# Side-chain replacements in a nanobody against RecF

The target is the DNA replication and repair protein RecF from *Pseudoalteromonas atlantica*.

Target sequence: MKLDSVQIRNLRNLQHVTFKPSHGVNFILGINGSGKSSILEAIHYLGFGRSFRTSKHKNVIQNEQESFTVFCECLEDSTTQRLGLSRSINDTVSVSINGIKGNKVSDLVSLLPVQIFTPQSSDILLGAPKLRRKYIDWCLFHVEHSFLTCSNAYSRLLKHNNALCRKQQVGYANPQRVYWTDLLAQYGSELTEFRNAMMTRLIPLITSNLAQFLPEFCVEISYYRGWEKGLELNEALTKSADRDYKNGYISVGPHKADVRFKISGKPAQEVLSRGQLRMLVAALQLATTQCLMSYTQKTCIFLLDDVGAELDAAKREVFIDRLLESNTQLFVTAIEEHQLEFIDKYQNKKMFHVEHGQVREES

Starting nanobody, numbered sequentially: EVQLVESGGGLVQPGRSLTLSCAASGFTFSEYDYSWYRQAPGKQRELVAMIYGGSTLYADSVKGRFTISRDNAKNSIYLQMNSLRPEDTALYYCAAETVDWFSGTESTDYWGQGTQVTVSS

In silico complex, binder last:
Amino acid sequence: MKLDSVQIRNLRNLQHVTFKPSHGVNFILGINGSGKSSILEAIHYLGFGRSFRTSKHKNVIQNEQESFTVFCECLEDSTTQRLGLSRSINDTVSVSINGIKGNKVSDLVSLLPVQIFTPQSSDILLGAPKLRRKYIDWCLFHVEHSFLTCSNAYSRLLKHNNALCRKQQVGYANPQRVYWTDLLAQYGSELTEFRNAMMTRLIPLITSNLAQFLPEFCVEISYYRGWEKGLELNEALTKSADRDYKNGYISVGPHKADVRFKISGKPAQEVLSRGQLRMLVAALQLATTQCLMSYTQKTCIFLLDDVGAELDAAKREVFIDRLLESNTQLFVTAIEEHQLEFIDKYQNKKMFHVEHGQVREES
Amino acid sequence: EVQLVESGGGLVQPGRSLTLSCAASGFTFSEYDYSWYRQAPGKQRELVAMIYGGSTLYADSVKGRFTISRDNAKNSIYLQMNSLRPEDTALYYCAAETVDWFSGTESTDYWGQGTQVTVSS
């Protein structure tokens, strides 16, 4: 789906904002503190159910307000969709899909594939394995209809099995322990099959993108599933059981998975400069956008926050060009107009100016 | 304020049935998954049943006898307990859990105070 209109109420400094984006590329200019990133945060909230800037929903609600609301109209197959999300200070979430309330956040998020590139996006490579698992799982969520149910079941079973380990650590044994561990293995194996299939799809796309963004490097990409090669997961869980009981947690499985990037046998983050790491992240996010389009025909909404600080002018242009080739609706923030001197080549574009939480379209 | 309030416990003879209810308030009911736990005297709290994403899971000891269900319109979760045995005697707790990896939300666990089920002749 592509956004035809956006309404934002009581989100940070945005009291009441309405604008109609281009289906192509949308440039959002403003100084720091004007509200430009808050516009991206509003769109991101529709696609993720949370902010990319804070884990605390109260920080997103405008001072002295009870809630914020984001509403949009989208085009899908010549049909207009009306989507809304509201979140209150007491953490009540309301989702509206075509005027019908009581929907899950996951129902909304599944309709609007959103990705974001920020100054912090290099954390995918520099941060904990959880961030790399979320990278794969974003694509699986939008491509594989059974993924969410499987992933949620695994997470709940993991939580339960960890609690059983902690109880056995203090001398309480549950007679149903093997039953719960076998279920964990069943869902963990299925989750791993989803992730293996997705990595098989993504690696060729990432490799192709890296030939353009980092042609001087050969990046080896591998997936660590979270346990020893040559074992089924139930065998690995049995092998680790005594250690897990002593430590009070399950130490093997897809919750320990990772994506590894190496250059000449070394971790890529030890070889690449900060600018080169941003190019690797751009290649990763372009690959998930390409995968989404290839397997679902869905339009991705792509948010580029502070593009002038993250990429040089040539790399910005290449990245935007490749995203537009993947049927992407773009929203790009910048502080200064000269950081966007390449934009005259784009036919389907709009320019917006943000000042003191107010948005105007440039005529 | 977040609340989970269990009801429907009591004293019952072996082989009989009970239905436990859990009324939820103070949060968005549809965003959570729900579980029943129980704690027998002198034992640790154990999982009895889960309901998540239209699916259910049961402890082996209750499979085929207990049924968990939810009613989104009434913000309520139920545990239908059939063919009750003396070993089902416990304090039964309702729990609300979120494990939606996609939201990036930390696990938020809410617990009820519990309702007593006693199975004896």
């Amino acid at each position: 789906m592509k956004l035809d209109s956006v309404q934002i109420r009581n989100l940070r400094n945005l009291q009441h904002v309405t604008f109609k984006p281009s289906h192509g590329v949308n440039f959002i200019l403003g100084i720091n503190g004007s509200g430009k990133s808050s516009i991206l945060e509003a769109i991101h909230y529709l696609g993720f159910g949370r902010s990319f800037r804070t884990s605390k929903h109260k920080n997103v609600i405008q001072n002295e307000q009870e809630s914020f609301t984001v509403f949009c109209e989208c085009l899908e197959d010549s049909t207009t969709q009306r989507l809304g999300l509201s979140r209150s200070i007491n953490d009540t979430v309301s989702v509206s899909i075509n005027g019908i309330k009581g929907n899950k956040v996951s129902d909304l998020v599944s309709l609007l594939p959103v990705q974001i590139f920020t100054p912090q996006s290099s954390d995918i490579l520099l941060g904990a394995p959880k961030l790399r698992r979320k990278y794969i799982d974003w694509c699986l969520f939008h491509v594989e209809h059974s993924f969410l149910t499987c992933s949620n079941a695994y997470s709940r079973l993991l939580k339960h099995n960890n609690a059983l380990c902690r109880k056995q650590q203090v001398g309480y044994a549950n007679p149903q322990r093997v039953y719960w561990t076998d279920l964990l293995a069943q869902y963990g194996s299925e989750l791993t099959e989803f992730r293996n299939a997705m990595m098989t799809r993504l690696i060729p796309l990432i490799t192709s993108n890296l030939a353009q963004f980092l042609p001087e490097f050969c990046v080896e990409i591998s997936y660590y599933r979270g346990w020893e090669k040559g074992l089924e997961l139930n065998e690995a869980l049995t092998k680790s059981a005594d250690r897990d009981y002593k430590n009070g947690y399950i130490s093997v499985g897809p919750h320990k998975a990772d994506v590894r990037f190496k250059i000449s046998g070394k971790p890529a983050q030890e070889v690449l400069s900060r600018g080169q790491l941003r190019m690797l992240v751009a290649a990763l996010q372009l690959a998930t956008t390409q995968c989404l389009m290839s397997y679902t025909q869905k339009t991705c909404i792509f948010l580029l926050d502070d593009v002038g600080a993250e990429l040089d002018a040539a790399k910005r242009e290449v990245f935007i060009d490749r995203l537009l080739e993947s049927n992407t609706q773009l929203f790009v923030t910048a502080i200064e107009e000269h950081q966007l001197e390449f934009i005259d080549k784009y036919q389907n574009k709009k320019m917006f100016h943000v000042e003191h939480g107010q948005v105007r379209e440039e005529s | 304020e977040v609340q989970l309030v269990e009801s429907g416990g009591g004293l019952v003879q072996p082989g009989r049935s009970l239905t436990l209810s859990c009324a939820a308030s103070g949060f968005t009911f549809s965003e959570y998954d729900y579980s029943w736990y129980r704690q027998a005297p002198g034992k640790q709290r154990e999982l009895v049943a889960m309901i998540y994403g239209g699916s259910t899971l049961y402890a082996d000891s209750v499979k085929g006898r207990f049924t968990i269900s939810r009613d989104n319109a009434k913000n309520s979760i139920y545990l239908q307990m059939n063919s009750l045995r003396p070993e089902d005697t416990a304090l039964y707790y309702c729990a609300a859990e979120t494990v939606d990896w996609f939201s990036g939300t930390e696990s938020t666990d809410y617990w009820g105070q519990g309702t007593q089920v006693t199975v004896s002749s």

All structures and binding outcomes here are computer predictions, not measurements.

## Step 1

The starting nanobody, the first template, has no reliable pose. What comes of changing its CDR3 threonine 105 to valine and threonine 108 to tyrosine?

The pair is computed to be neutral and is dropped. The pose stays uncertain, leaving no contacts to interpret.

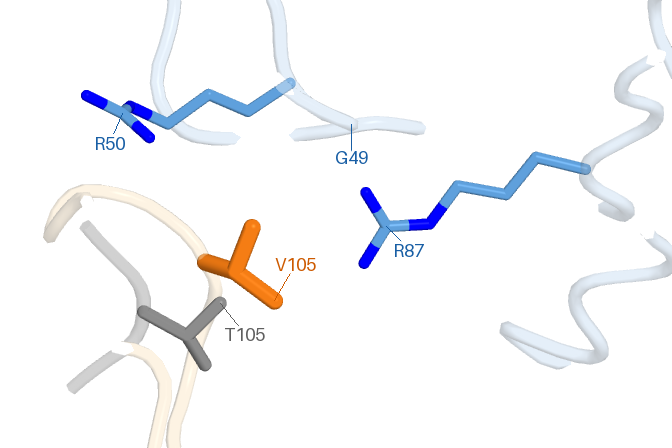
Threonine 105 to valine, with the old side chain gray, the new one orange, and target Gly49, Arg50 and Arg87 blue. In every panel, a dashed line is a polar contact in that particular model; some don't hold up in repeat predictions, and the text doesn't count them.

## Step 2

With no dependable contacts to go on, how does serine 30 to lysine in CDR1 fare?

It too is computed to be neutral. No clear pose emerges, and the template stays.

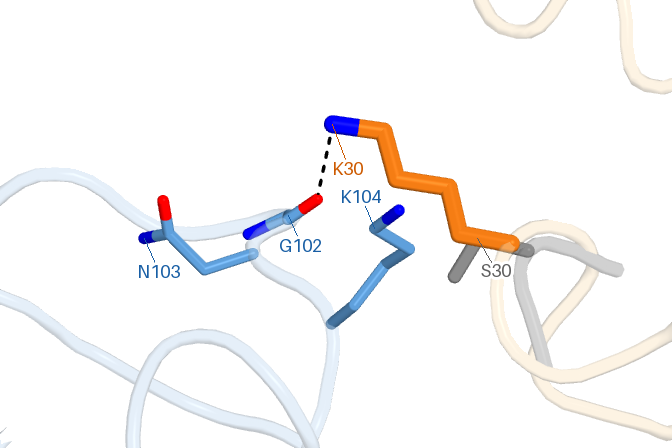
Serine 30 to lysine, with target Gly102, Asn103 and Lys104.

## Step 3

What about valine 99 to isoleucine, at a CDR3 position with no established contacts?

This replacement is computed to be favorable and enters the template. A pose emerges with Ile99 against target Asn152, Ser155 and Arg156, suggesting that the extra carbon helps seat the loop on this helix.

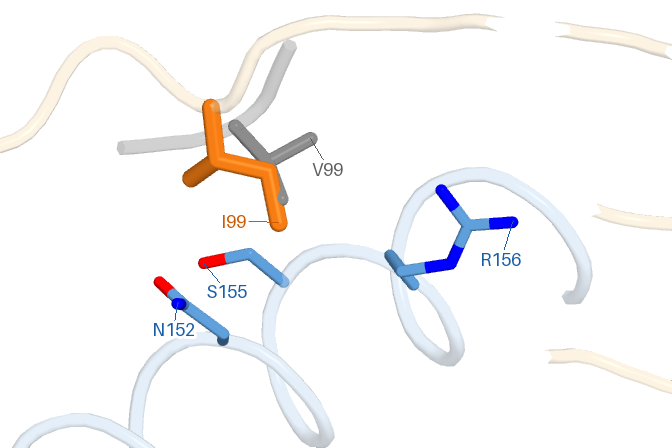
Valine 99 to isoleucine, with target Asn152, Ser155 and Arg156.

## Step 4

Binder Ser30 grazes the target's Gly102 loop, and Ser103 the region around target Phe48. Glu97 forms salt bridges with target Arg156 and Lys159, on the helix where Ile99 rests. What follows from serine 30 to glutamate, glutamate 97 to aspartate, isoleucine 99 to alanine and serine 103 to aspartate?

The set is computed to be unfavorable and is discarded. The pose becomes uncertain again. Shorter side chains at 97 and 99 may fail to reach the helix, though no single replacement can be blamed.

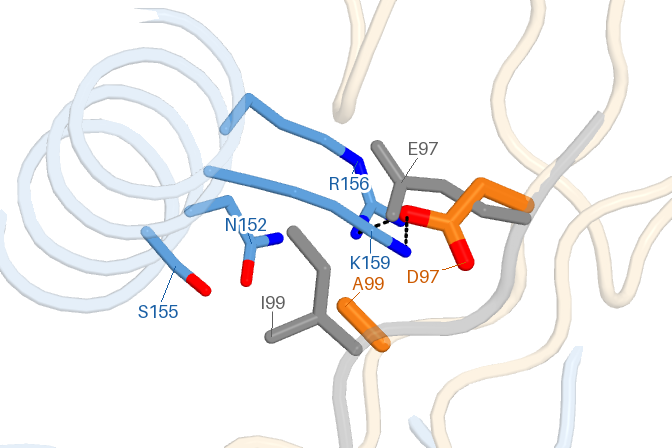
Glutamate 97 to aspartate and isoleucine 99 to alanine, with target Asn152, Ser155, Arg156 and Lys159.

## Step 5

Binder Ser30 skims the same loop, Met50 meets target Arg156, and Trp101 lies on target Asp137 and Phe147. Phe102 contacts target Phe48, Arg50, Trp138 and Phe141. How do serine 30 to asparagine, methionine 50 to leucine, tryptophan 101 to phenylalanine and phenylalanine 102 to tryptophan fare?

Together they are computed to be favorable, giving a new template. Asn30 hydrogen-bonds to the backbone of target Gly102, Leu50 keeps target Arg156, and Trp102 retains target Trp138 and Phe141. Phe101 has no stable partner. The new bond may help, but the contacts do not clearly explain the gain.

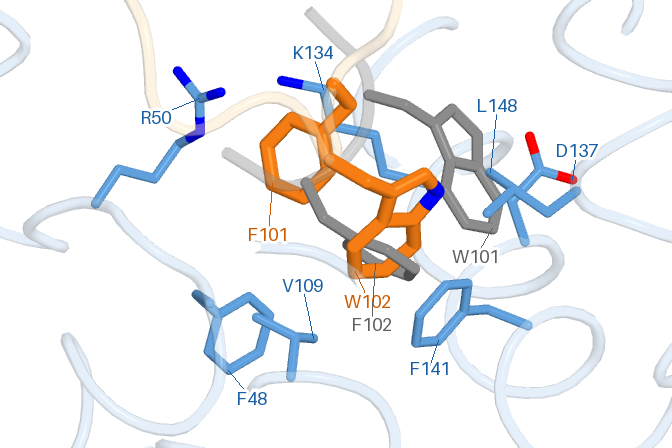
Phenylalanine 102 to tryptophan and tryptophan 101 to phenylalanine, with target residues including Phe48, Asp137 and Phe141.

## Step 6

Binder Phe101 and Glu106 lack lasting contacts, while Trp102 touches target Trp138 and Phe141. What happens with phenylalanine 101 to tryptophan, tryptophan 102 to phenylalanine and glutamate 106 to valine?

The combination is computed to be strongly favorable and becomes the template. Trp101 nestles against target Phe48, Val109 and Phe141 and hydrogen-bonds to the Phe48 backbone. Phe102 meets target Phe48 and Lys134. Val106 rests on target Ser155, Arg156 and Lys159, with a backbone hydrogen bond to the last.

Since the aromatics simply revert, valine plausibly helps by covering the hydrocarbon stems of the basic residues, though its effect is not isolated.

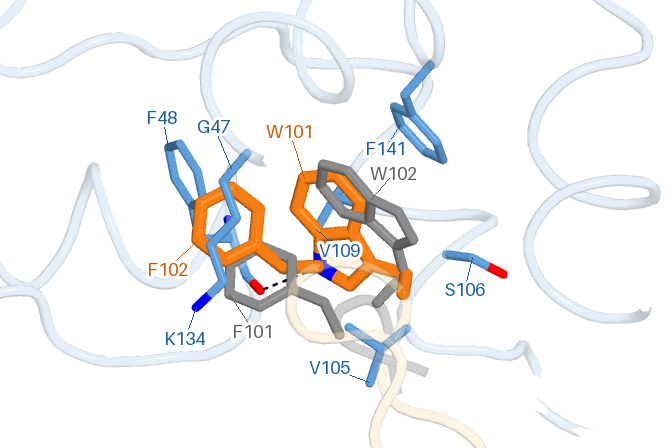
Phenylalanine 101 to tryptophan and tryptophan 102 to phenylalanine, with target residues including Phe48, Val109, Lys134 and Phe141.

## Step 7

In CDR2, Leu50 leans on target Arg156, while in CDR3, Ser103 brushes target Arg50 and Lys134. What do leucine 50 to phenylalanine and serine 103 to threonine do?

They are computed to be neutral and are not kept. Phe50 touches target Arg156 and Leu157, and Thr103 target Lys134. Binder Tyr37 gains a hydrogen bond to Arg156 as binder Asp33 loses its salt bridge there, perhaps an even trade.

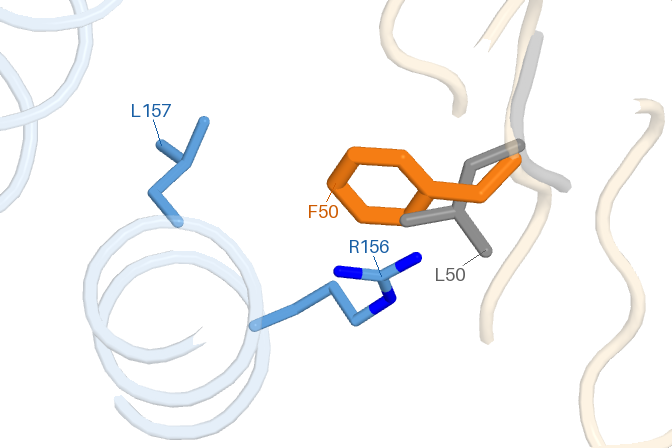
Leucine 50 to phenylalanine, with target Arg156 and Leu157.

## Step 8

Binder Thr105 has no regular partner, whereas Val106 sits on target Ser155, Arg156 and Lys159. What results from threonine 105 to arginine and valine 106 to glutamate?

This pair is computed to be strongly unfavorable, so the template stands. Arg105 forms a salt bridge with target Asp91 but approaches the target's like-charged Arg87, and Glu106 loses hold of the helix. Repulsion and lost packing may both contribute.

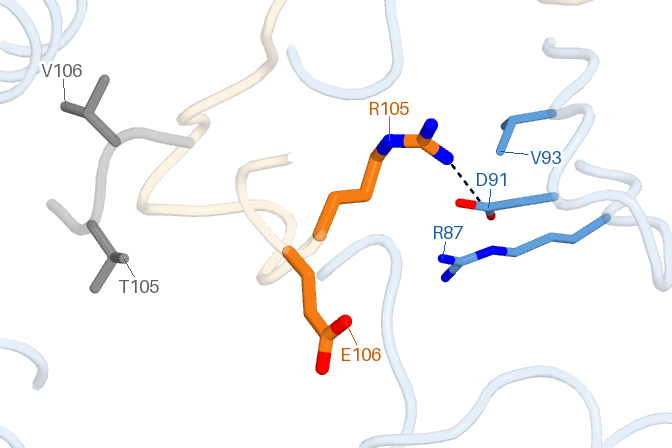
Valine 106 to glutamate and threonine 105 to arginine, with the old binder overlaid on the new pose beside target Arg87, Asp91 and Val93.

## Step 9

Binder Leu50 still touches target Arg156. How does leucine 50 to tryptophan compare?

The larger residue is computed to be neutral, and leucine stays. Trp50 reaches target Ala153 as well as Arg156, but losing the salt bridge from binder Asp33 may offset the added contact.

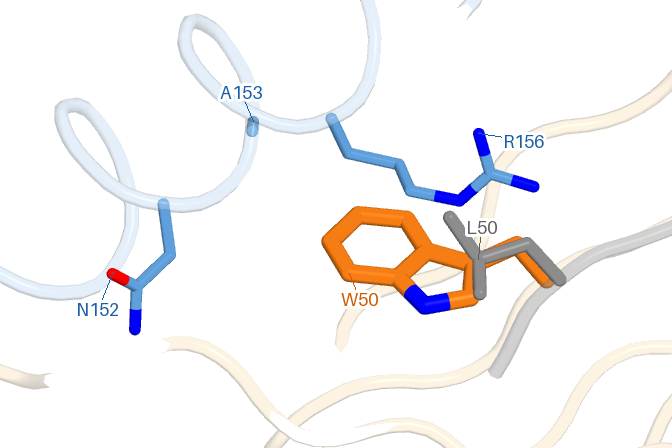
Leucine 50 to tryptophan, with target Asn152, Ala153 and Arg156.

## Step 10

What does serine 103 to threonine do alone, where serine only skims target Arg50 and Lys134?

It is computed to be neutral and is set aside. Thr103 settles against target Lys134, while binder Thr108 loses a hydrogen bond to target Lys159, possibly cancelling any gain.

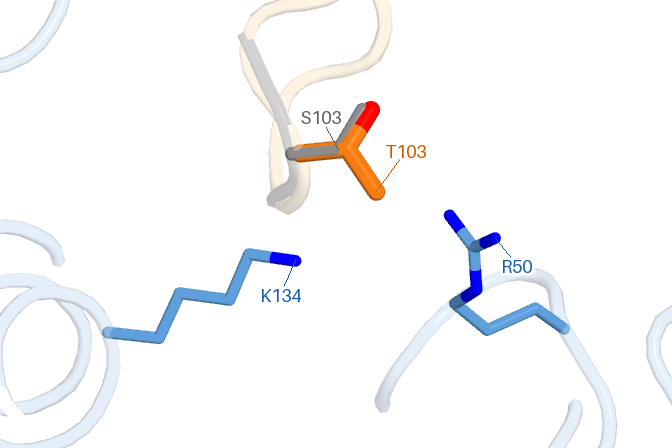
Serine 103 to threonine, with target Arg50 and Lys134.

## Step 11

Binder Ser103 makes those same light contacts, Thr105 is unengaged, and Val106 lies on the target helix. What about serine 103 to threonine, threonine 105 to glutamate and valine 106 to threonine?

The trio is computed to be neutral, leaving the template unchanged. Thr103 meets target Lys134, Glu105 stays unengaged, and Thr106 keeps only target Ser155. Threonine's valine-like branching may make it an adequate substitute.

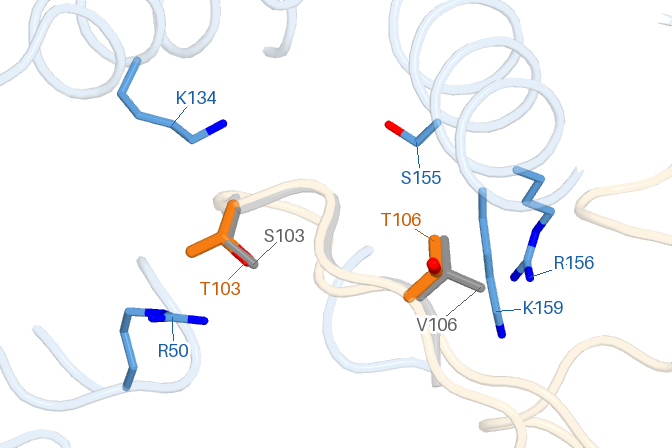
Valine 106 to threonine and serine 103 to threonine, with target residues including Lys134, Ser155 and Lys159.

## Step 12

Binder Leu50 contacts target Arg156, and CDR3 Asp109 has no consistent partner. What follows from leucine 50 to phenylalanine and aspartate 109 to glutamine?

This step is computed to be slightly favorable and updates the template. Phe50 stays on Arg156, which again exchanges binder Asp33 for Tyr37, and binder Tyr52 gains packing against target Thr149 and Asn152. Gln109 finds no partner. Because Phe50 brings no gain in step 7, removing the charge at 109 may help indirectly.

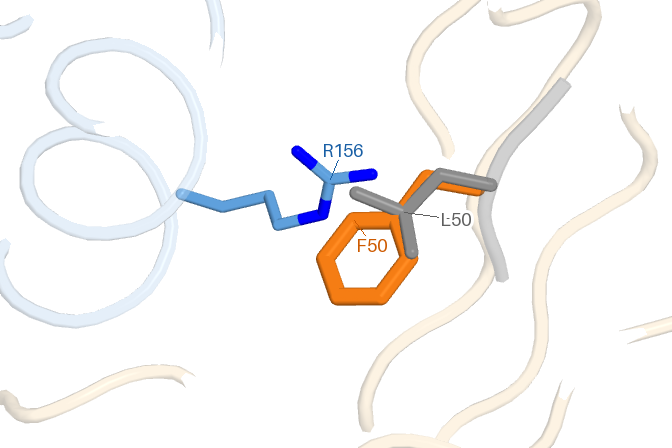
Leucine 50 to phenylalanine, with target Arg156.

## Step 13

The backbone of binder Gly104 hydrogen-bonds to target Ser155, and Ser107 grazes target Lys159. How do glycine 104 to leucine and serine 107 to aspartate fare?

They are computed to be unfavorable and are dropped. Leu104 reaches target Tyr154, Leu191 and His255, while Asp107 still only grazes Lys159. Binder Trp101 loses its hydrogen bond to target Phe48, hinting that the loop's fit depends on a small, flexible glycine.

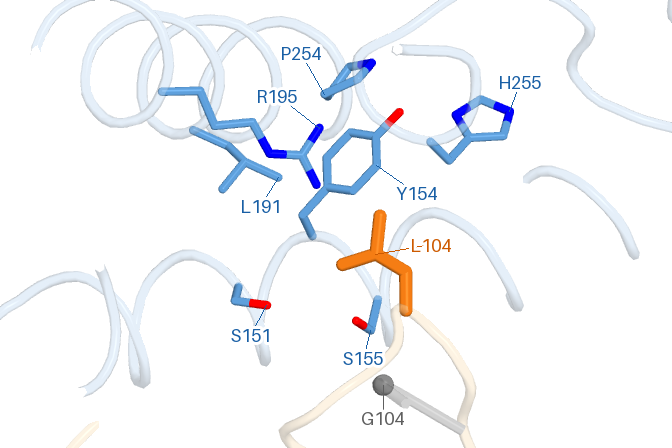
Glycine 104 to leucine, with target residues including Tyr154, Ser155, Leu191 and His255.

## Step 14

In CDR2, Ser55 brushes target Thr149. Binder Glu97 forms a salt bridge with target Arg156, and Val106 covers the same helix. What comes of serine 55 to threonine, glutamate 97 to glutamine and valine 106 to aspartate?

The set is computed to be strongly unfavorable and is discarded. The pose shifts, with Thr55 lightly touching target Thr149, Ala153 and Tyr187. Gln97 hydrogen-bonds to target Arg156 and Lys159, and Asp106 scarcely reaches Lys159. The lost salt bridge and valine packing are likely causes, but cannot be separated.

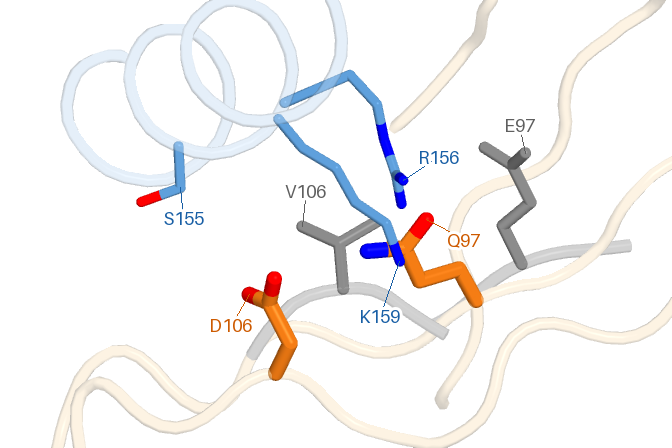
Glutamate 97 to glutamine and valine 106 to aspartate, with target Ser155, Arg156 and Lys159.

## What the predictions favor

The best design comes from step 12 and is predicted to bind far better than the start: EVQLVESGGGLVQPGRSLTLSCAASGFTFNEYDYSWYRQAPGKQRELVAFIYGGSTLYADSVKGRFTISRDNAKNSIYLQMNSLRPEDTALYYCAAETIDWFSGTVSTQYWGQGTQVTVSS

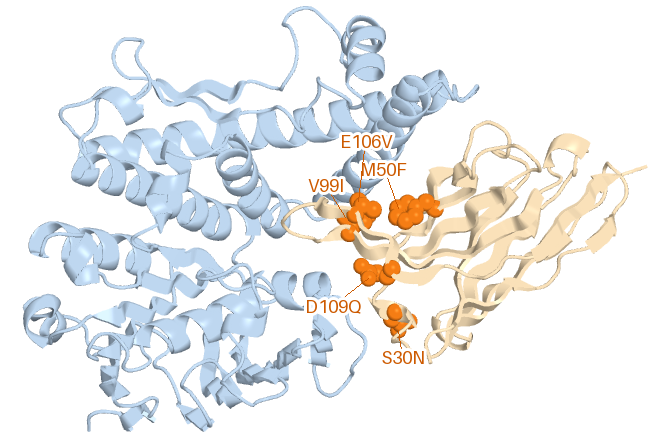
The final complex, with RecF pale blue, the nanobody pale orange and side chains that differ from the start as orange spheres.

The predictions favor a CDR3 that grips the target helix around Arg156, using glutamate at 97 for a salt bridge, isoleucine at 99 for packing, glycine at 104, and compact, branched valine or perhaps threonine at 106. Binder Trp101 and Phe102 cover the hydrophobic patch around target Phe48, while Asp100 pairs with target Arg50. Binder position 50 accepts leucine or an aromatic ring, and 103 takes serine or threonine.

The changes to avoid, each seen only in combination, are an acidic residue at 106, arginine at 105, bulk at 104, shortening or neutralizing Glu97, and trimming Ile99.